Mutations in a minibinder against ribosomal protein uL10

The target was large ribosomal subunit protein uL10 from the Parcubacteria group.

Target sequence: MLTKAEKQEILTALKEKVARQKAIVFADFKGMKVKDLTKLRREMKKNDCELKVAKKTLIAAVLKEKKISADVKKLEGEIVLGFGYQDEILPFKLMYEFAKGNENLKIRGGVMGLEVVDMVQAIALGQLPAKNELLTRLMVNALQGSLRKFIYALSQIKGQA

Starting binder sequence: SFSDLSPEEQIAMYEQILRLNKLIMIILTREIEEIEEEEAEGGLSEEEEEENAEEKREIRNAMRDIRKENREIRRMMQ

In silico complex, binder last:
């Protein structure tokens, strides 16, 4: 059991990260080996992102204080946070690419500023091109049809229970 | 194919596209804001200011295209 002082230190650190974020990814890491989590943490750090494990109750308290209405307590599994500080898309891409090679990492959703990102959207963001390429494609109107097909494919998979 | 979906499934897919477009609009808005913050700090060359103006114009054009797409989607949802 954490002391009140230790819990407050964790909350203070988490509040600082949430305040600086451009995006946060929520992922379930239940069953991941320590070596794989360490590898993911290292890859995130190389890319100006940050990986942080925290209890759902602490995450929920920080999000509520920051007026972010994501309901992390309802997410399945054990939660790891992927913070992006410079790029809104990169944390989703890094987590998605890692999850392709590790069945124990499952994308559950995220946050972009104050906006809640559901699981389907989080996976879709992870499959987008890098931010500079995305901007280029949007400027020449090259993304619309592909994005619709992609969302359709994701909705078909996730809608089947 | 899309036409094989029930009406409820089609509406749900359109809603997901609208929500993703909202996230893309947040990204685009932040890009313009970052350019404007850079300009407010000063110290940019005339060439850099011209490049920023062109980039902002292109971003605003993309935002207009997304808004048009959203209107079409909402029309298709009834």
């Amino acid at each position: 059991m954490l002391t009140k002082a230790e819990k407050q230190e964790i909350l203070t650190a988490l509040k600082e990260k949430v305040a600086r974020q451009k995006a946060i990814v929520f992922a379930d890491f239940k069953g991941m080996k320590v070596k794989d989590l360490t590898k993911l943490r290292r890859e995130m750090k190389k890319n100006d992102c940050e990986l942080k494990v925290a209890k759902k109750t602490l995450i929920a308290a920080v999000l509520k204080e920051k007026k972010i209405s994501a309901d992390v307590k309802k997410l399945e599994g054990e939660i790891v946070l992927g913070f992006g500080y410079q790029d809104e898309i990169l944390p989703f891409k890094l987590m998605y690419e890692f999850a392709k090679g590790n069945e124990n990492l499952k994308i559950r959703g995220g946050v972009m500023g104050l906006e809640v990102v559901d699981m389907v959207q989080a996976i879709a963001l992870g499959q987008l091109p890098a931010k500079n390429e995305l901007l280029t494609r949007l400027m020449v109107n090259a993304l619309q049809g592909s994005l619709r097909k992609f969302i359709y494919a994701l909705s078909q998979i996730k809608g089947q229970a | 194919s899309f036409s094989d979906l029930s009406p409820e499934e089609q509406i749900a897919m359109y809603e997901q596209i609208l929500r993703l477009n909202k996230l893309i609009m947040i990204i685009l808005t932040r890009e313009i804001e970052e350019i404007e913050e850079e300009e407010a700090e000063g110290g940019l060359s005339e060439e850099e200011e011209e490049e920023n103006a062109e980039e902002k114009r292109e971003i605003r054009n993309a935002m207009r295209d997304i808004r048009k797409e959203n209107r079409e989607i909402r029309r298709m949802m009834q």

All structures and binding effects described here were computed, not measured.

Step 1. Arg19Lys+Glu58Gln changed the binder's helix 1, where Arg19 paired with target Asp118 and touched Gln121, and helix 2, where Glu58 lay against target Met139. Relative to the starting design, the predicted interaction was stronger, and the variant became the reference. Both new residues kept the old contacts, leaving the gain unexplained.

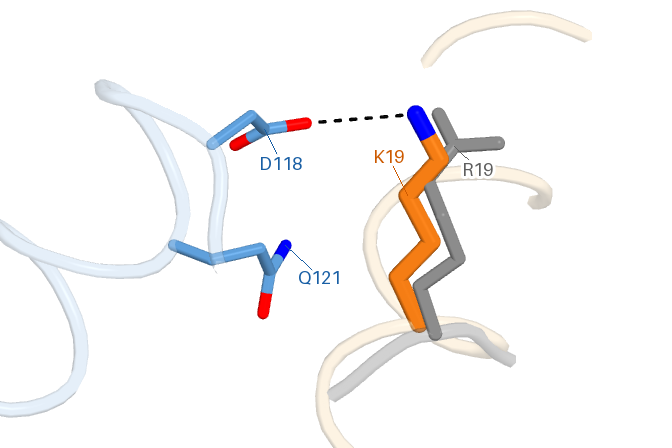
Arg19Lys, old side chain gray and new one orange, with target Asp118 and Gln121 in blue. Throughout, dashed lines are the polar contacts of just the one model drawn; the discussion ignores those that don't recur across predictions.

Step 2. Met13His+Ile59Leu replaced a helix 1 residue resting on target Tyr152 and a helix 2 residue on target Met139. Predicted affinity improved, and both mutations joined the reference. His13 only grazed target Tyr152 and Ser155 while Leu59 stayed on Met139, so the contacts offered no clear reason.

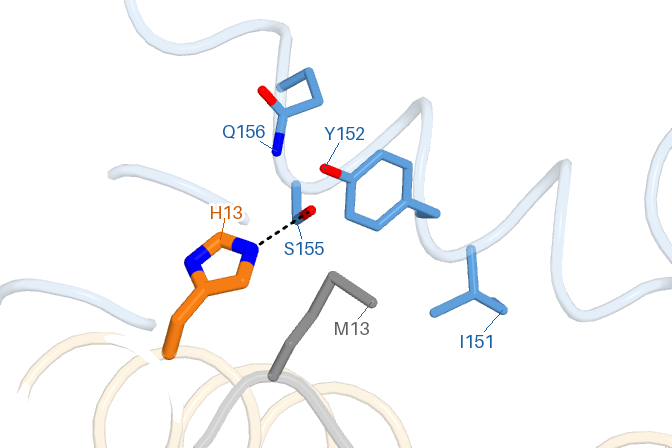
Met13His with target Ile151, Tyr152, Ser155 and Gln156.

Step 3. Leu23Glu+Glu34Ala altered helix 1, where Leu23 nestled among target Met112, Glu115, Val117 and Leu125, and Glu34 formed a salt bridge with target Lys22. The computed verdict was severely detrimental. No reliable binding pose emerged. A carboxylate probably suited that largely hydrophobic patch poorly, though the missing bridge may also have mattered.

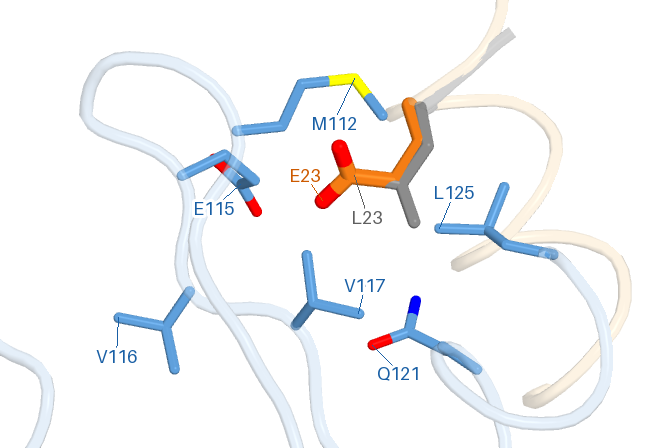
Leu23Glu laid onto the reference pose, with target Met112, Glu115, Val117 and Leu125.

Step 4. Glu31Met+Glu34Ala+Asn61Phe replaced two helix 1 glutamates, paired with target Lys131 and Lys22 respectively, and a helix 2 asparagine skimming target Ala142. The modelled interaction was far weaker than the reference's. The binder could not be placed confidently, perhaps because both lysines lost their partners or the phenylalanine lacked room.

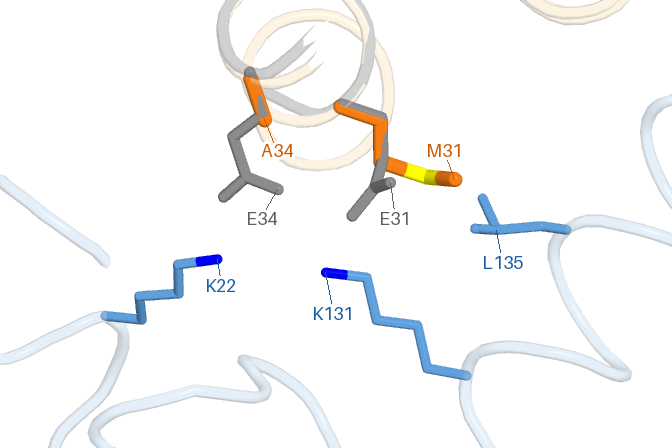
Glu31Met+Glu34Ala laid onto the reference pose, with target Lys22, Lys131 and Leu135.

Step 5. Arg30Glu+Glu69Gln changed both helices. Binder Arg30 had paired with target Glu88 and hydrogen-bonded to the target's Lys22 backbone; binder Glu69 had bonded to target Ser146 and Arg148. Predicted affinity was compromised. Glu30 faced the like-charged Glu88, and Gln69 touched target Arg148 and Ile151 without a salt bridge, suggesting an electrostatic cost.

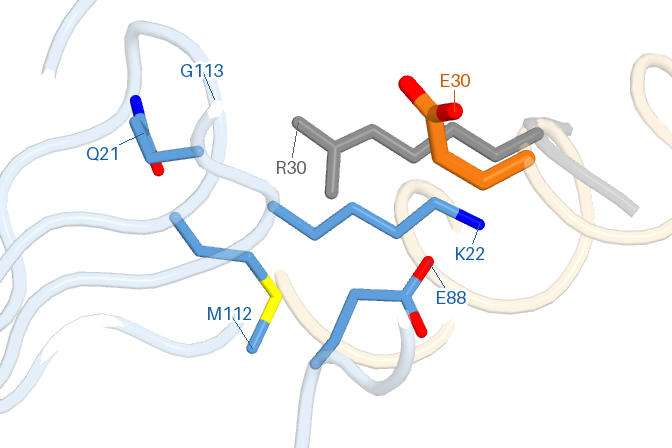
Arg30Glu with target Lys22 and Glu88.

Step 6. Leu28Trp+Arg30Gln enlarged a helix 1 residue that brushed target Leu135 and Leu138, and neutralized the partner of target Glu88. The variant was predicted to be strongly detrimental. It had no dependable pose; crowding by tryptophan and loss of the arginine's charge were both plausible causes.

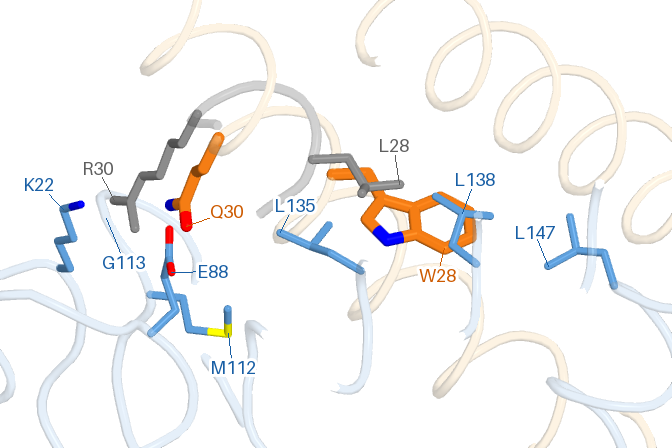
Leu28Trp+Arg30Gln with target Lys22, Glu88, Leu135 and Leu138.

Step 7. Arg30Glu+Glu72Asp again reversed the charge facing target Glu88, and shortened a helix 2 residue just reaching target Arg148. Against the reference, predicted binding was weaker. Asp72 gained a salt bridge to Arg148, but Glu30 again sat beside Glu88, making repulsion the likely problem shared with step 5.

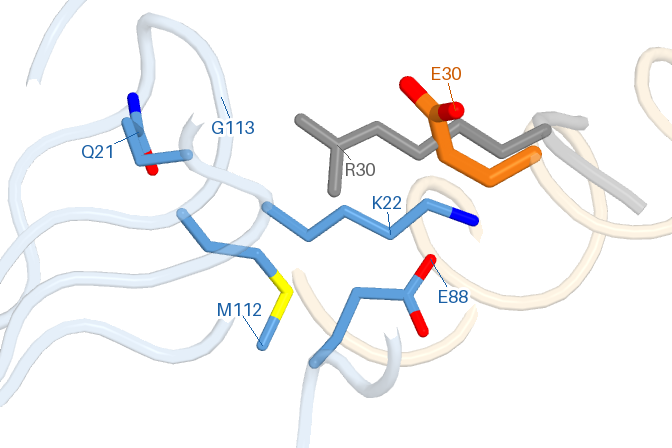
Arg30Glu with target Gln21, Lys22 and Glu88.

Step 8. Ile27Thr+Arg30Met altered helix 1, where Ile27 lay against target Glu88, Ile89 and Met112, one turn from the Arg30 salt bridge. Expected affinity was badly compromised. Thr27 touched target Lys131 instead, and Met30 met target Lys22, Glu88 and Gly113 without polar bonds. Binder Lys19 also lost target Asp118, suggesting a loosening along the helix.

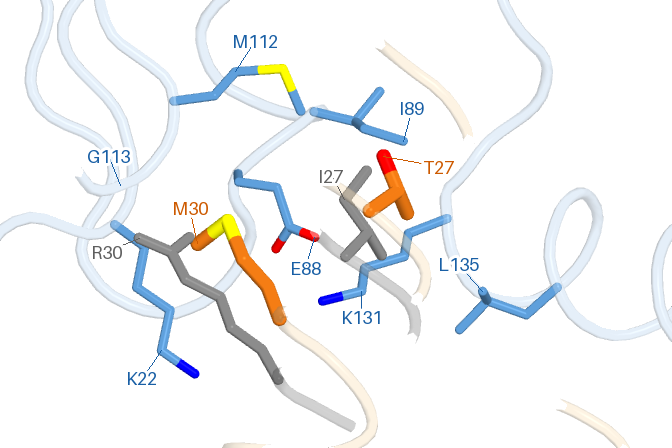
Ile27Thr+Arg30Met with target Lys22, Glu88, Ile89, Met112 and Lys131.

Step 9. Ile27Val+Glu72Arg trimmed the same isoleucine and reversed the charge near target Arg148. The computed effect was inconsequential, and the reference stood. Val27 kept target Glu88 and Met112 but lost Ile89, while Arg72 lay against Arg148 despite their like charges. Position 72 was probably too peripheral to matter much.

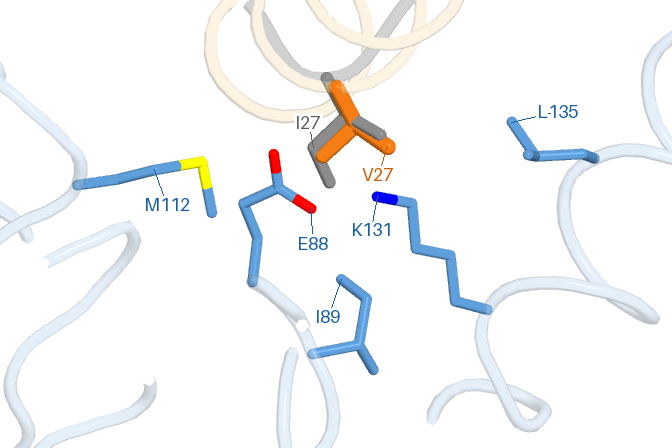
Ile27Val with target Glu88, Ile89 and Met112.

Step 10. Asp65Ala+Glu69Gln removed two helix 2 charges, the first grazing target Ala142, the second bonded to target Ser146 and Arg148. The predicted interaction was about as strong as that of the reference, which was retained. Ala65 met target Leu147 and Gln69 met target Ile151, so new packing may have offset the lost polar bonds.

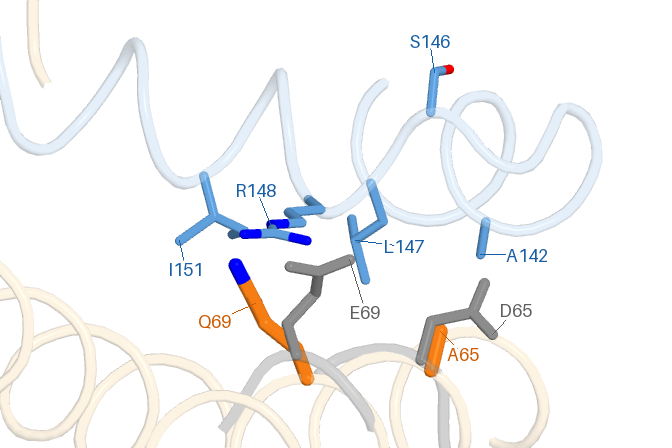
Asp65Ala+Glu69Gln with target Ala142, Ser146, Leu147, Arg148 and Ile151.

Step 11. Leu28Tyr+Gln58Phe introduced rings where binder Leu28 brushed target Leu135 and Leu138 and binder Gln58 touched target Met139. Predicted affinity fell sharply. Tyr28 hydrogen-bonded to the target's Leu134 backbone and Phe58 reached target Leu135, Thr136, Arg137 and Val140. However, the pose shifted, and binder Leu59 and Ala62 lost their packing, probably displaced by the added bulk.

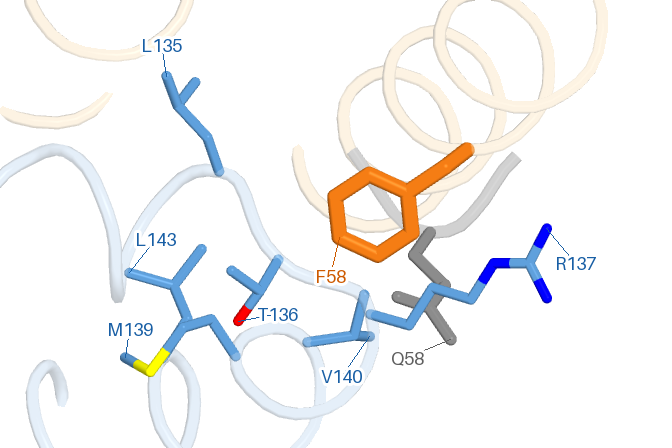
Gln58Phe with target Leu135, Thr136, Arg137, Met139 and Val140.

Step 12. Phe2Trp+Leu28Thr changed the N-terminal loop residue on target Tyr152 and the leucine beside target Leu135 and Leu138. The modelled verdict was neutral, and neither mutation was kept. Trp2 moved to target Ile157, perhaps an even exchange, while Thr28 preserved the leucine's light contacts.

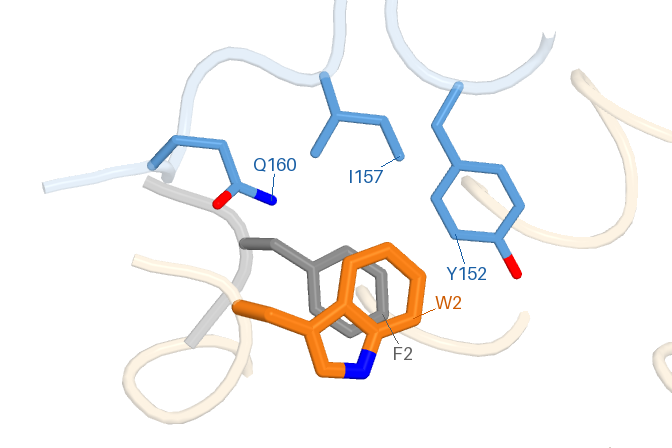
Phe2Trp with target Tyr152, Ile157 and Gln160.

Step 13. Glu34Gln+Asp65His replaced the helix 1 partner of target Lys22 and the helix 2 residue near target Ala142. Predicted binding was neither clearly stronger nor weaker, so the reference remained. Gln34 hardly reached Lys22, and His65 settled against target Ala142 and Leu147. Either the salt bridge was dispensable or the new packing compensated.

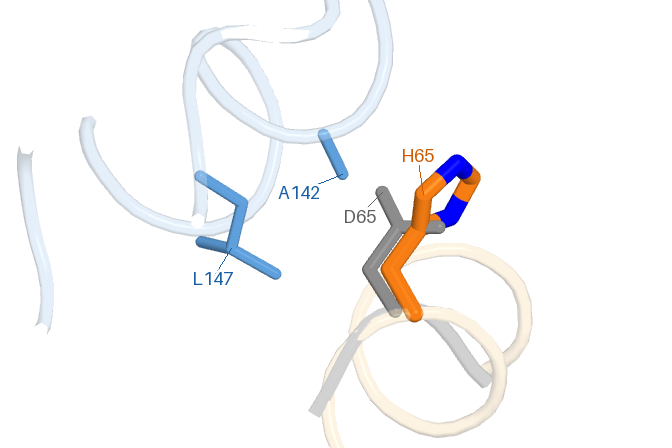
Asp65His with target Ala142 and Leu147.

Step 14. Arg30Met+Ala62Tyr+Glu72Tyr replaced the arginine bonded to target Lys22 and Glu88, along with helix 2 residues on target Leu138 and near Arg148. Computed affinity was heavily compromised. Met30 made no polar bonds, Tyr62 spread over target Leu138, Met139 and Ala142, and Tyr72 stayed marginal. The pose moved and binder Lys22 lost target Glu115, plausibly through the missing arginine or crowding at position 62.

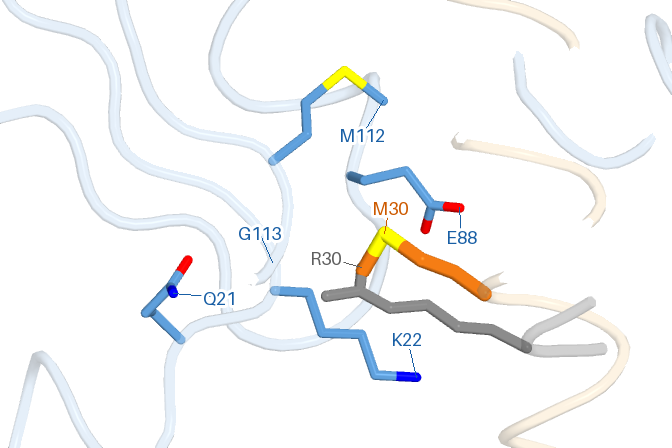
Arg30Met with target Lys22, Glu88, Met112 and Gly113.

Step 15. Ile24Leu+Asp65Ala+Glu69Asn changed a helix 1 residue just reaching target Leu138, and the helix 2 acids near target Ala142 and bonded to Ser146 and Arg148. The predicted verdict was beneficial, and the variant became the reference. Leu24 fitted against target Leu138 and Ile151, Ala65 against Ala142 and Leu147, while Asn69 only skimmed Arg148 and Ile151. Better hydrophobic packing was the likely reason. Comparison with step 10 pointed to Leu24 or Asn69, but neither was tested alone.

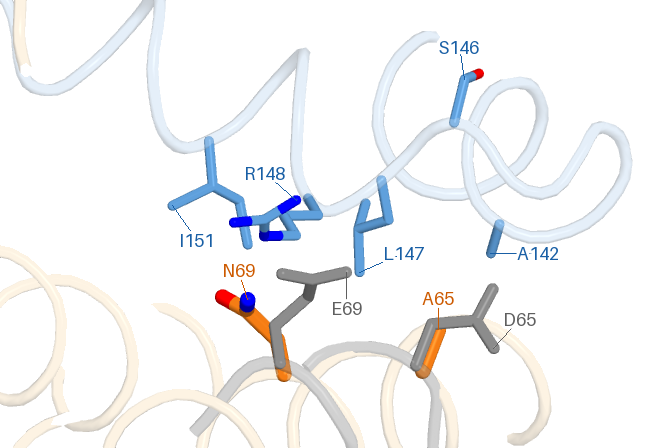
Asp65Ala+Glu69Asn with target Ala142, Leu147, Arg148 and Ile151.

Step 16. Phe2Ser+Leu28Ala+Ile66Val shrank residues in the loop, helix 1 and helix 2 that rested on target Tyr152, Leu138 and Leu147, respectively. Relative to the new reference, the predicted interaction was weaker. Val66 kept Leu147, but Ser2 scarcely reached Tyr152 and Ala28 only grazed target Leu135, so reduced hydrophobic contact was the probable cost.

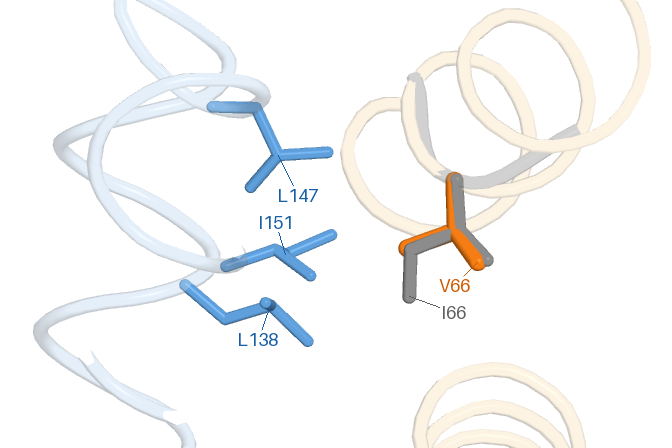
Ile66Val with target Leu138, Leu147 and Ile151.

The best design came from step 15. It carried Met13His+Arg19Lys+Ile24Leu+Glu58Gln+Ile59Leu+Asp65Ala+Glu69Asn, had a confidently modelled interface and was predicted to bind far better than the starting binder.

Final sequence: SFSDLSPEEQIAHYEQILKLNKLLMIILTREIEEIEEEEAEGGLSEEEEEENAEEKRQLRNAMRAIRKNNREIRRMMQ

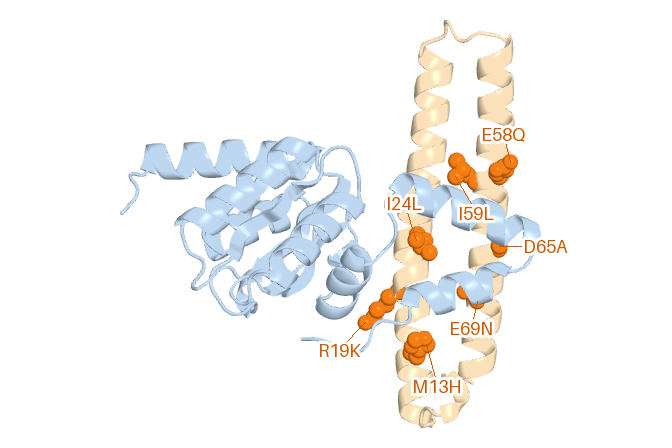
The final complex, with the target pale blue, the binder pale orange and the mutated side chains as orange spheres.

The predictions favored an aliphatic core on the binder: Leu23, Ile26 and Ile27 around target Met112; Leu24, Leu28 and Ala62 on target Leu138; Leu59 on target Met139; and Ala65 and Ile66 on target Leu147. Binder Phe2 and His13 covered target Tyr152, with His13 also hydrogen-bonding to target Ser155 in the final model. Complementary charges bordered this core, binder Lys19, Lys22, Arg30, Glu31 and Glu34 pairing with target Asp118, Glu115, Glu88, Lys131 and Lys22, respectively.

Because mutations always came in groups, lessons about single positions remained inferences. The most consistent was to keep binder Arg30, since every variant without it fared worse. The predictions also disfavored variants with an acid at binder position 23, threonine at 27, both acids removed at 31 and 34, or aromatic bulk at 28, 58, 61 or 62. They tolerated valine at 27, threonine at 28, glutamine at 34 and loss of the acids at 65, 69 and 72.